Biochemist: The target is a nuclear transport factor 2 family protein from Morganellaceae: MNQNRSSRDLVSHAHHELFTRRDVGALERYFSPNFIEHSPLVKDGLAGLRELVEVHPELHHETYRVLQDGDLIAIHGRFTGLDDQPLVGFDLYRVADGLIVEHWDGLV

The starting antibody Fv, with heavy (HC) and light (LC) chains each numbered sequentially, is: VH: EVQLLESGGGVVQPGGSLRLSCAASGFTIGTLRSNWVRQAPGRGLEWVSAINTEGDKIYYADSVKGRFTISRDNSKNTLYLQMNSLRAEDTAVYYCAKELVYLPSFIVIKYLEYWGQGTLVTVSS VL: DIVMTQSPLSLPVTPGEPASISCRSSQSLLLRYYSPKLDWYLQKPGQSPQLLIYLVSNRASGVPDRFSGSGSGTDFTLKISRVEAEDVGVYYCMQNQKKPSTFGQGTRLEIK

Here is the predicted structure of the unmutated complex.
């Protein structure tokens, strides 16, 4: 029960710390070591996220809204520092046992 | 239906000037990154210039820097290329092209999705 | 600027036979955990270019599975497993990873 409300806060904090504070320690604090990235474009989800943050020194994410459906959390917001233009989109996460365990994007 | 229509091509002497236009319909020109790409007769594609959605980042190929100016008028839904100090090697069909951008799993995917039919510029004496 | 070099520049192919086009970049496009922004376009006769492959190996919508892309670093390849008459045109690789974006010089595929 409280875990689902905590799950929204967990994902929001992890997303901010990783993509705006560029603190790769967030991967250790908030993500499962068994984290699954569902994108076919990423070979290793945790290592891929670490590299993404490390190679984009101006990375920033502005969260517009956070939506929750049970253990699924969607973040709608805007990235800057990934491209020379701002990029708006959604990121979908699953939480289990107080950790982020899965991520999807808009590709199927 | 998204359409891009280039105009303003023609014959001009070396050292002359031309202004190309690209009228957009079916979408707002400022919502996608805009590009000019040229193709000399019987030759390959050469990227020329780009302007981002915000209009604050503008890029040119080295071969045209200082001679060409890209601009955009959102009220007329039109992209422009001002070409000055034209040279024979600038002879080409000029395409405007619009870039789609996707952000799957934090990876930026971008490619030139929409192209006009092109307008011919001939630089000869 | 990153120079993209294609080989061959002219590629006559018998229908039903495979075809292979090479693209080499003057600088490495290697990314450790992500595909490089290396795309392939086809310009059919009298048409504007159209996207075939993005991010090295991903087919654009509607592109038949006889087209495949591969490569990394500086060396990239487009393959057509069985060439059909409709595949005639000029094939371009393009890098969009470092500004300015640059095209290869093109490979003209023809039916012989």

Structural biologist: All structures and binding outcomes here are computed predictions, not measurements.

Biochemist: The first round is HC L103M, in CDR-H3. Leu103 rests against target Phe79, Leu82 and Leu87. What happens?

Structural biologist: By the model, binding is about as likely as before, so the parent sequence stays. Methionine reaches the same residues, and this greasy patch seems to accept either flexible hydrophobic side chain.

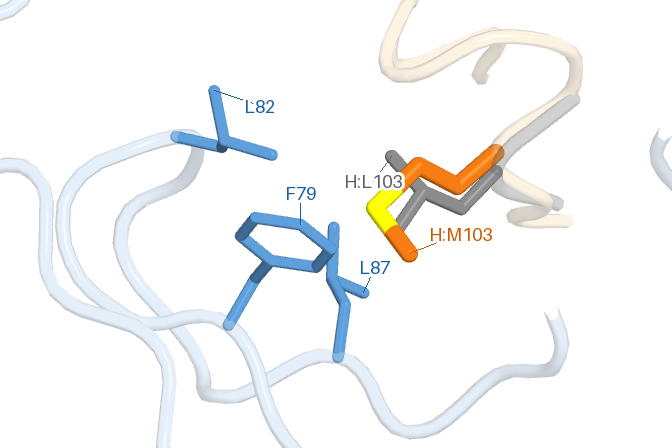
HC L103M beside target Phe79, Leu82 and Leu87, with the old side chain gray, the new one orange and the target blue. Dashes in these pictures mark polar contacts in a single prediction; only those that persist from model to model count as bonds in the text.

Biochemist: Next come HC V108N, LC R32N and LC Y33T. Val108 touches target Leu82, Asp83 and Leu87. In CDR-L1, both old residues hydrogen-bond to target Glu51 through their backbones, and Tyr33 also covers Asp44, Ala47 and Gly48.

Structural biologist: Predicted binding is far less likely, with no reliable placement. Lost nonpolar surface may matter, but the swaps can't be separated.

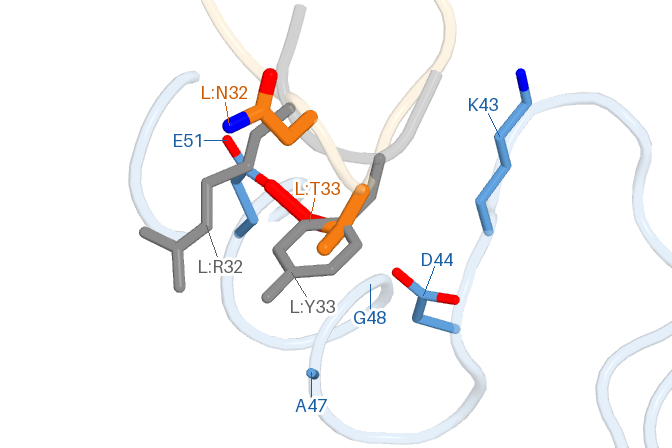
LC Y33T and R32N near target Asp44, Ala47, Gly48 and Glu51.

Biochemist: And LC R32W alone, at that backbone contact with target Glu51?

Structural biologist: It is less likely to bind, by the model, and the pose is uncertain. Perhaps a bulky, neutral ring suits this acidic neighborhood less than arginine does.

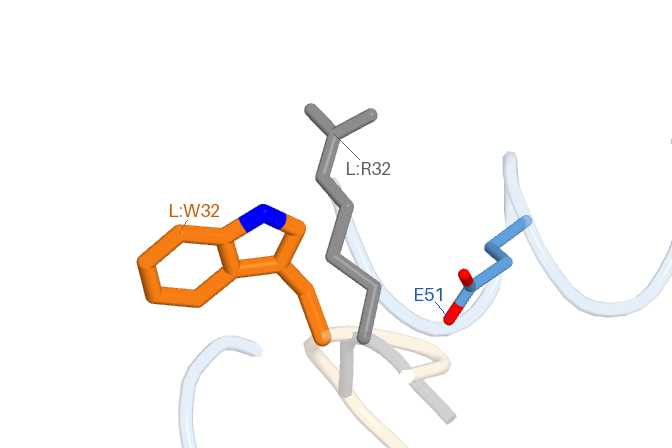
LC R32W near target Glu51.

Biochemist: What about HC V108I, where valine meets target Leu82, Asp83 and Leu87?

Structural biologist: The model makes binding less likely and settles on no clear arrangement. Isoleucine adds just a methylene, so space may be tight.

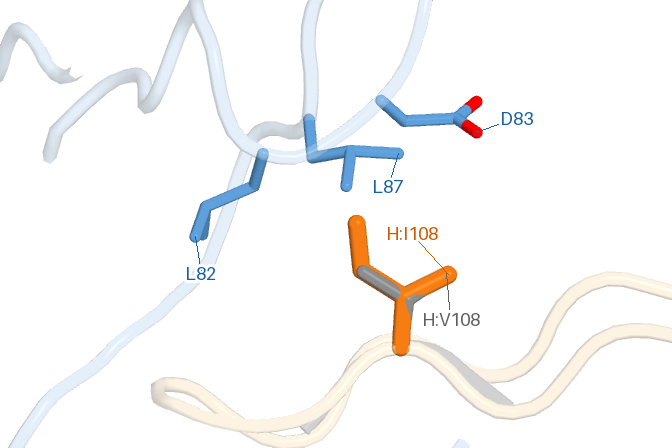
HC V108I near target Leu82, Asp83 and Leu87.

Biochemist: Then HC P104Q. The proline lies against target Leu41 and Leu107.

Structural biologist: This design is far more likely to bind, by the model, and becomes the parent sequence. Glutamine touches the same leucines, while HC Ile109 leaves target Leu41 and LC Lys99 loses its salt bridge to target Asp84. Those contacts don't explain the gain; removing proline's backbone constraint may let CDR-H3 sit better.

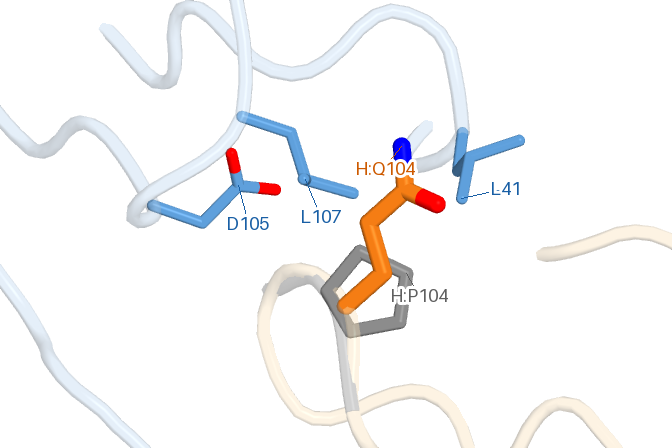
HC P104Q near target Leu41, Asp105 and Leu107.

Biochemist: Now HC Y59F, HC V108I and LC Y33H. Tyr59, in CDR-H2, hydrogen-bonds to target Asp84, and Val108 has its usual neighbors. Tyr33 spans target Asp44, Ala47, Gly48 and Glu51, with backbone bonds to Lys43 and Glu51.

Structural biologist: Binding becomes much less likely in the prediction. Phe59 lacks the hydroxyl for its hydrogen bond, His33 loses target Lys43 and Asp44, and Ile108 keeps valine's partners. Each swap could contribute, and V108I is already unfavorable alone.

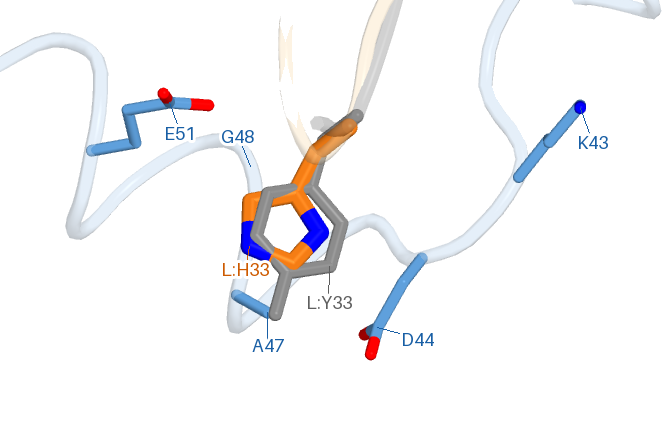
LC Y33H near target Lys43, Asp44, Ala47, Gly48 and Glu51.

Biochemist: How do HC T53I and Q104Y fare? Thr53 hydrogen-bonds to target Gln85, and Gln104 touches target Leu41 and Leu107.

Structural biologist: The pair is more likely to bind, by the model, and both enter the parent sequence. Ile53 leans on Gln85 and bonds to it through the backbone, while Tyr104 spreads across target Ser39, Pro40, Leu41 and Asp105. Either added surface might help.

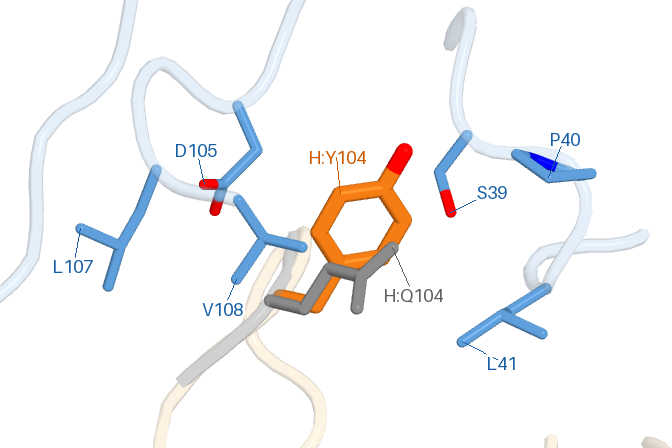
HC Q104Y near target Ser39, Pro40, Leu41 and Asp105.

Biochemist: Take HC S105G with K110Y. Ser105 hydrogen-bonds to target Glu37 and, by its backbone, Asp105. Lys110 forms a salt bridge with target Asp83.

Structural biologist: The predicted chance of binding falls. Glycine keeps only the backbone bond, and tyrosine just grazes Asp83. Losing either the hydroxyl or the charge could hurt beside these carboxylates.

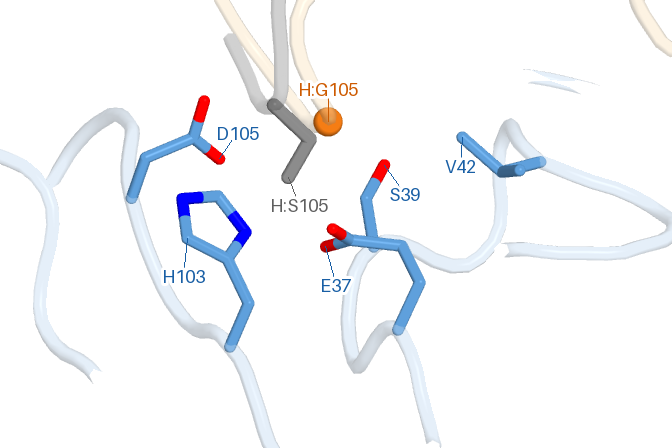
HC S105G near target Glu37, Ser39 and Asp105.

Biochemist: And HC L103K, HC S105N and LC Y33I? Leu103 sits on the target's Phe79 patch, Ser105 bonds to Glu37 and Asp105, and Tyr33 lies along Asp44, Ala47, Gly48 and Glu51.

Structural biologist: They are far less likely to bind, by the model, which gives no dependable complex. Burying lysine among hydrophobic residues is one plausible cost, though nothing isolates it.

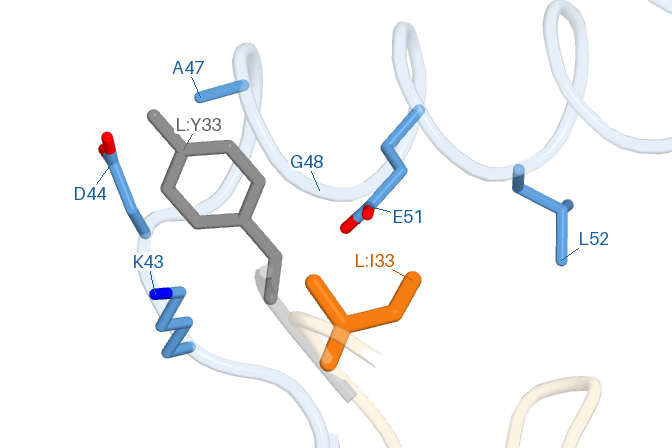
LC Y33I near target Asp44, Ala47, Gly48 and Glu51.

Biochemist: What of HC Y102M with S105L? Tyr102 has no lasting target contact, while Ser105 bonds to target Glu37 and Asp105.

Structural biologist: Modelled binding is much less likely, and the docking is unresolved. Leucine may crowd a polar spot, or Tyr102 may support the loop's shape.

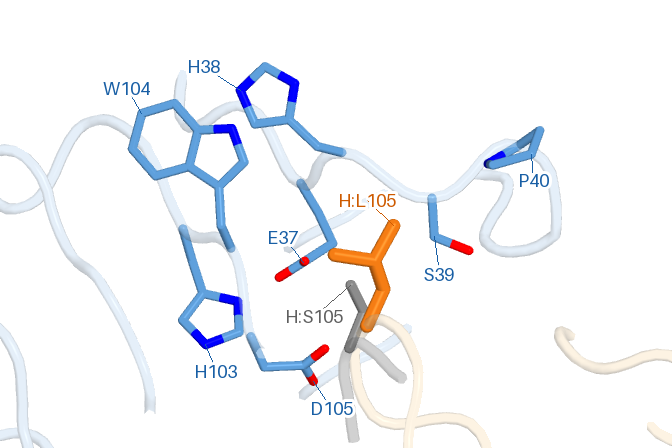
HC S105L near target Glu37, Ser39, His103 and Asp105.

Biochemist: Next is HC V101Y, whose valine touches target Leu87.

Structural biologist: The model finds it far less likely to bind. Yet tyrosine keeps Leu87, reaches target Gln85 and hydrogen-bonds to Asp83. The contacts don't account for the drop, though fitting the large ring might strain the loop.

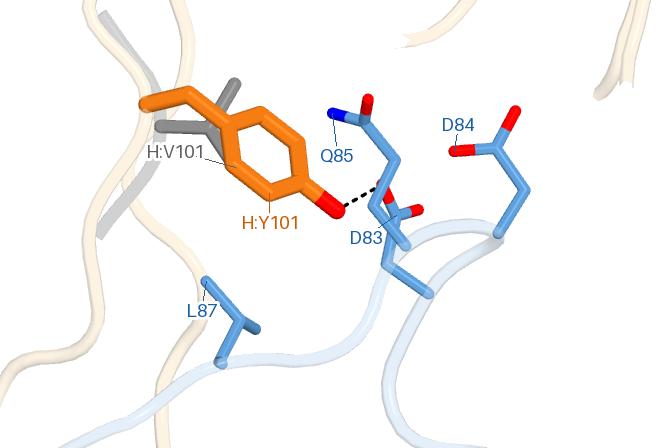
HC V101Y near target Asp83, Gln85 and Leu87.

Biochemist: And HC L103H, against target Phe79, Leu82 and Leu87?

Structural biologist: Binding is far less likely, by the model, with no trustworthy pose. Since methionine is tolerated, the patch probably prefers a pliable nonpolar chain to a polar ring.

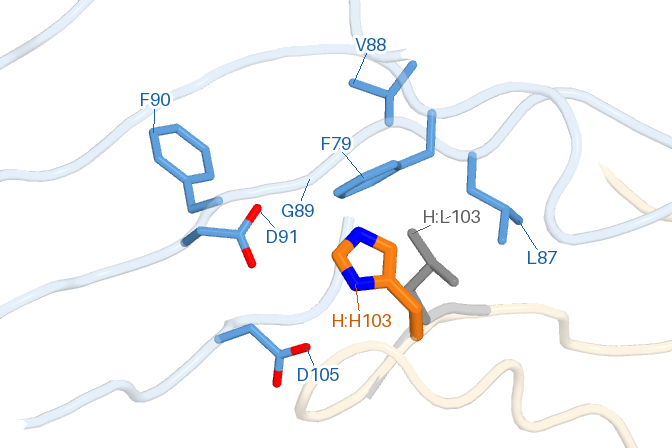
HC L103H near target Phe79, Leu87 and Val88.

Biochemist: Then HC F106T. Phe106 nestles among target Phe19, Leu49, Leu52, Phe79, Asp91 and His103.

Structural biologist: The predicted likelihood of binding drops sharply, and the antibody has no clear position. Threonine is presumably too small to fill this largely hydrophobic pocket.

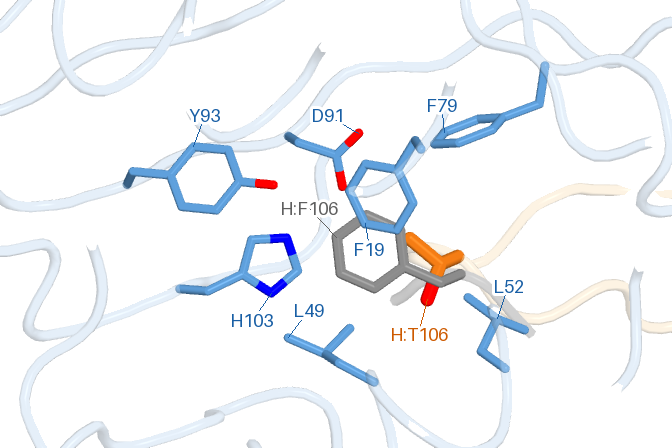
HC F106T near target Phe19, Leu49, Leu52, Phe79 and His103.

Biochemist: Now HC E54D, HC Y104Q and LC Y34G. Glu54 touches target Pro86, and Tyr104 covers Ser39, Pro40, Leu41 and Asp105. Tyr34 contacts target Val42 and Gly48, hydrogen-bonding to the latter's backbone.

Structural biologist: Together they are more likely to bind, by the model, and all join the parent sequence. Asp54 and Gly34 only brush the target. Gln104 touches Leu41 and hydrogen-bonds to target Asp105, as HC Ser105 now does with its side chain instead of bonding to Glu37. LC Arg32 gains a salt bridge with target Asp44. Better polar pairing may be the reason, but no single swap earns the credit.

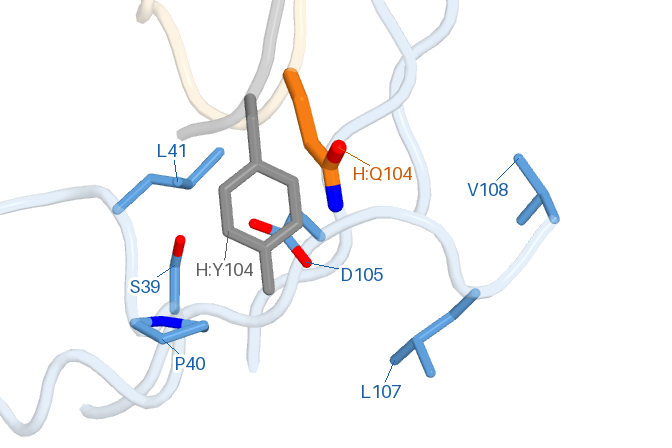
HC Y104Q near target Ser39, Pro40, Leu41 and Asp105.

Biochemist: What about HC N52T, LC R32H and LC K99H? Asn52 skims target Asp84 and Gln85. Arg32 pairs with target Asp44 and contacts Glu51, and Lys99, in CDR-L3, again pairs with Asp84.

Structural biologist: The model rates binding less likely. Thr52 remains marginal, His32 still touches Glu51, and both salt bridges vanish, although HC Arg33 switches from target Asp83 to Asp84. Mostly neutral histidines probably complement these acids less well.

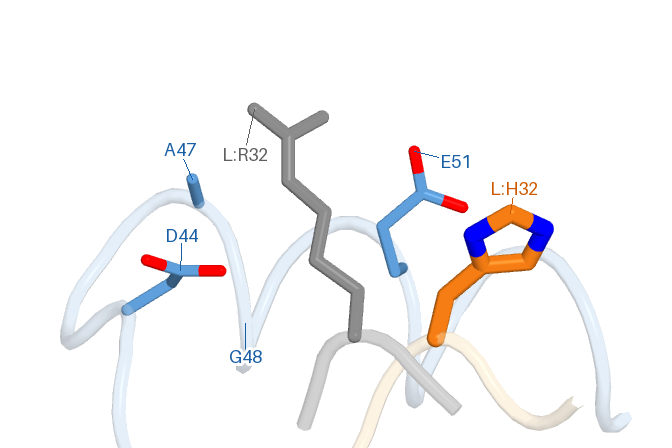
LC R32H near target Asp44 and Glu51.

Biochemist: And HC F106L, in the pocket of target Phe19, Leu49, Leu52, Phe79, Asp91 and His103?

Structural biologist: It is much less likely to bind, by the model. Leucine retains Phe19, Leu52 and Phe79 but misses the rest, and LC Arg32 loses its bonds to target Asp44 and Glu51. Hydrophobicity alone seems insufficient without the ring's size and shape.

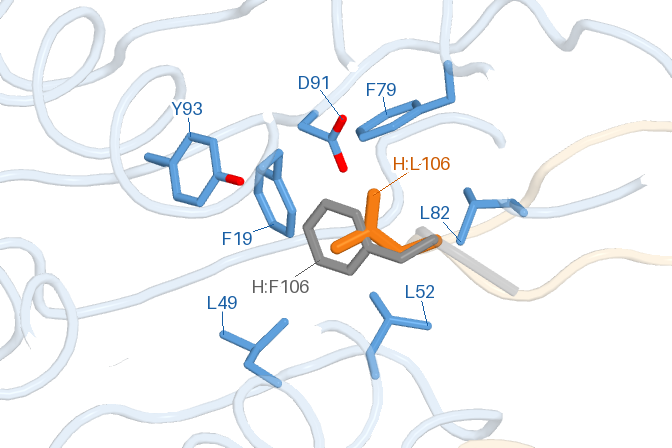
HC F106L near target Phe19, Leu49, Leu52, Phe79 and Asp91.

Biochemist: Consider HC V108T with LC K99F. Val108 meets target Leu82, Asp83 and Leu87, and Lys99 pairs with target Asp84.

Structural biologist: In the prediction, binding is far less likely. Thr108 hydrogen-bonds to Leu82's backbone and keeps the other neighbors, while Phe99 holds no stable contact. Added polarity beside the leucines or the lost charge could be responsible.

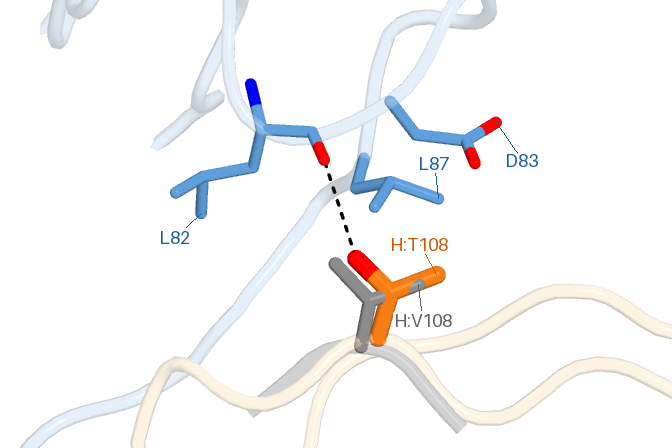
HC V108T near target Leu82, Asp83 and Leu87.

Biochemist: Which design comes out best overall?

Structural biologist: The one carrying HC T53I, E54D and P104Q with LC Y34G. It has a confidently predicted interface and is far more likely to bind than the start, by the model. Its sequence is: VH: EVQLLESGGGVVQPGGSLRLSCAASGFTIGTLRSNWVRQAPGRGLEWVSAINIDGDKIYYADSVKGRFTISRDNSKNTLYLQMNSLRAEDTAVYYCAKELVYLQSFIVIKYLEYWGQGTLVTVSS VL: DIVMTQSPLSLPVTPGEPASISCRSSQSLLLRYGSPKLDWYLQKPGQSPQLLIYLVSNRASGVPDRFSGSGSGTDFTLKISRVEAEDVGVYYCMQNQKKPSTFGQGTRLEIK

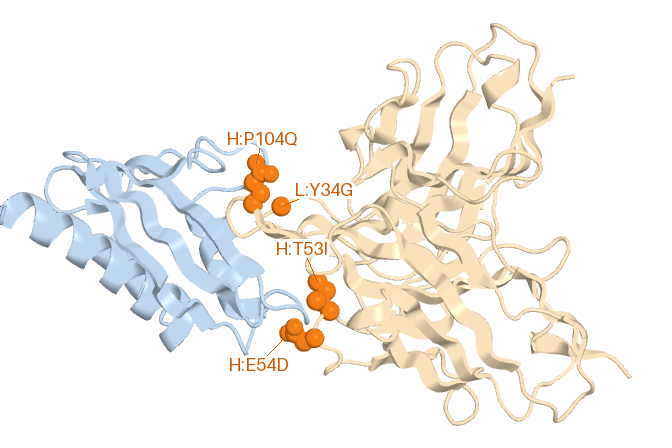
The final complex, with the target pale blue, the binder pale orange and side chains that differ from the start as orange spheres.

Biochemist: So what does this target want from a binder?

Structural biologist: The predictions favor a hydrophobic CDR-H3 core: phenylalanine at HC 106 filling the pocket, leucine or methionine at 103 against target Phe79 and Leu87, and compact valines at 101 and 108. At HC 104, glutamine does much better than proline, and tyrosine also appears acceptable.

Around that core, they favor partners for the target's acids: HC Ser105 for Asp105, HC Tyr59 and LC Lys99 for Asp84, HC Arg33 and Lys110 for Asp83, and LC Arg32 for Asp44. LC Tyr33 lies along the target helix bearing Glu51. Support for these outer positions is weaker, coming mostly from combined swaps or contacts alone.

They disfavor shrinking HC Phe106, enlarging either valine, putting a polar residue at HC 103, and removing the positive charges that face the target's aspartates.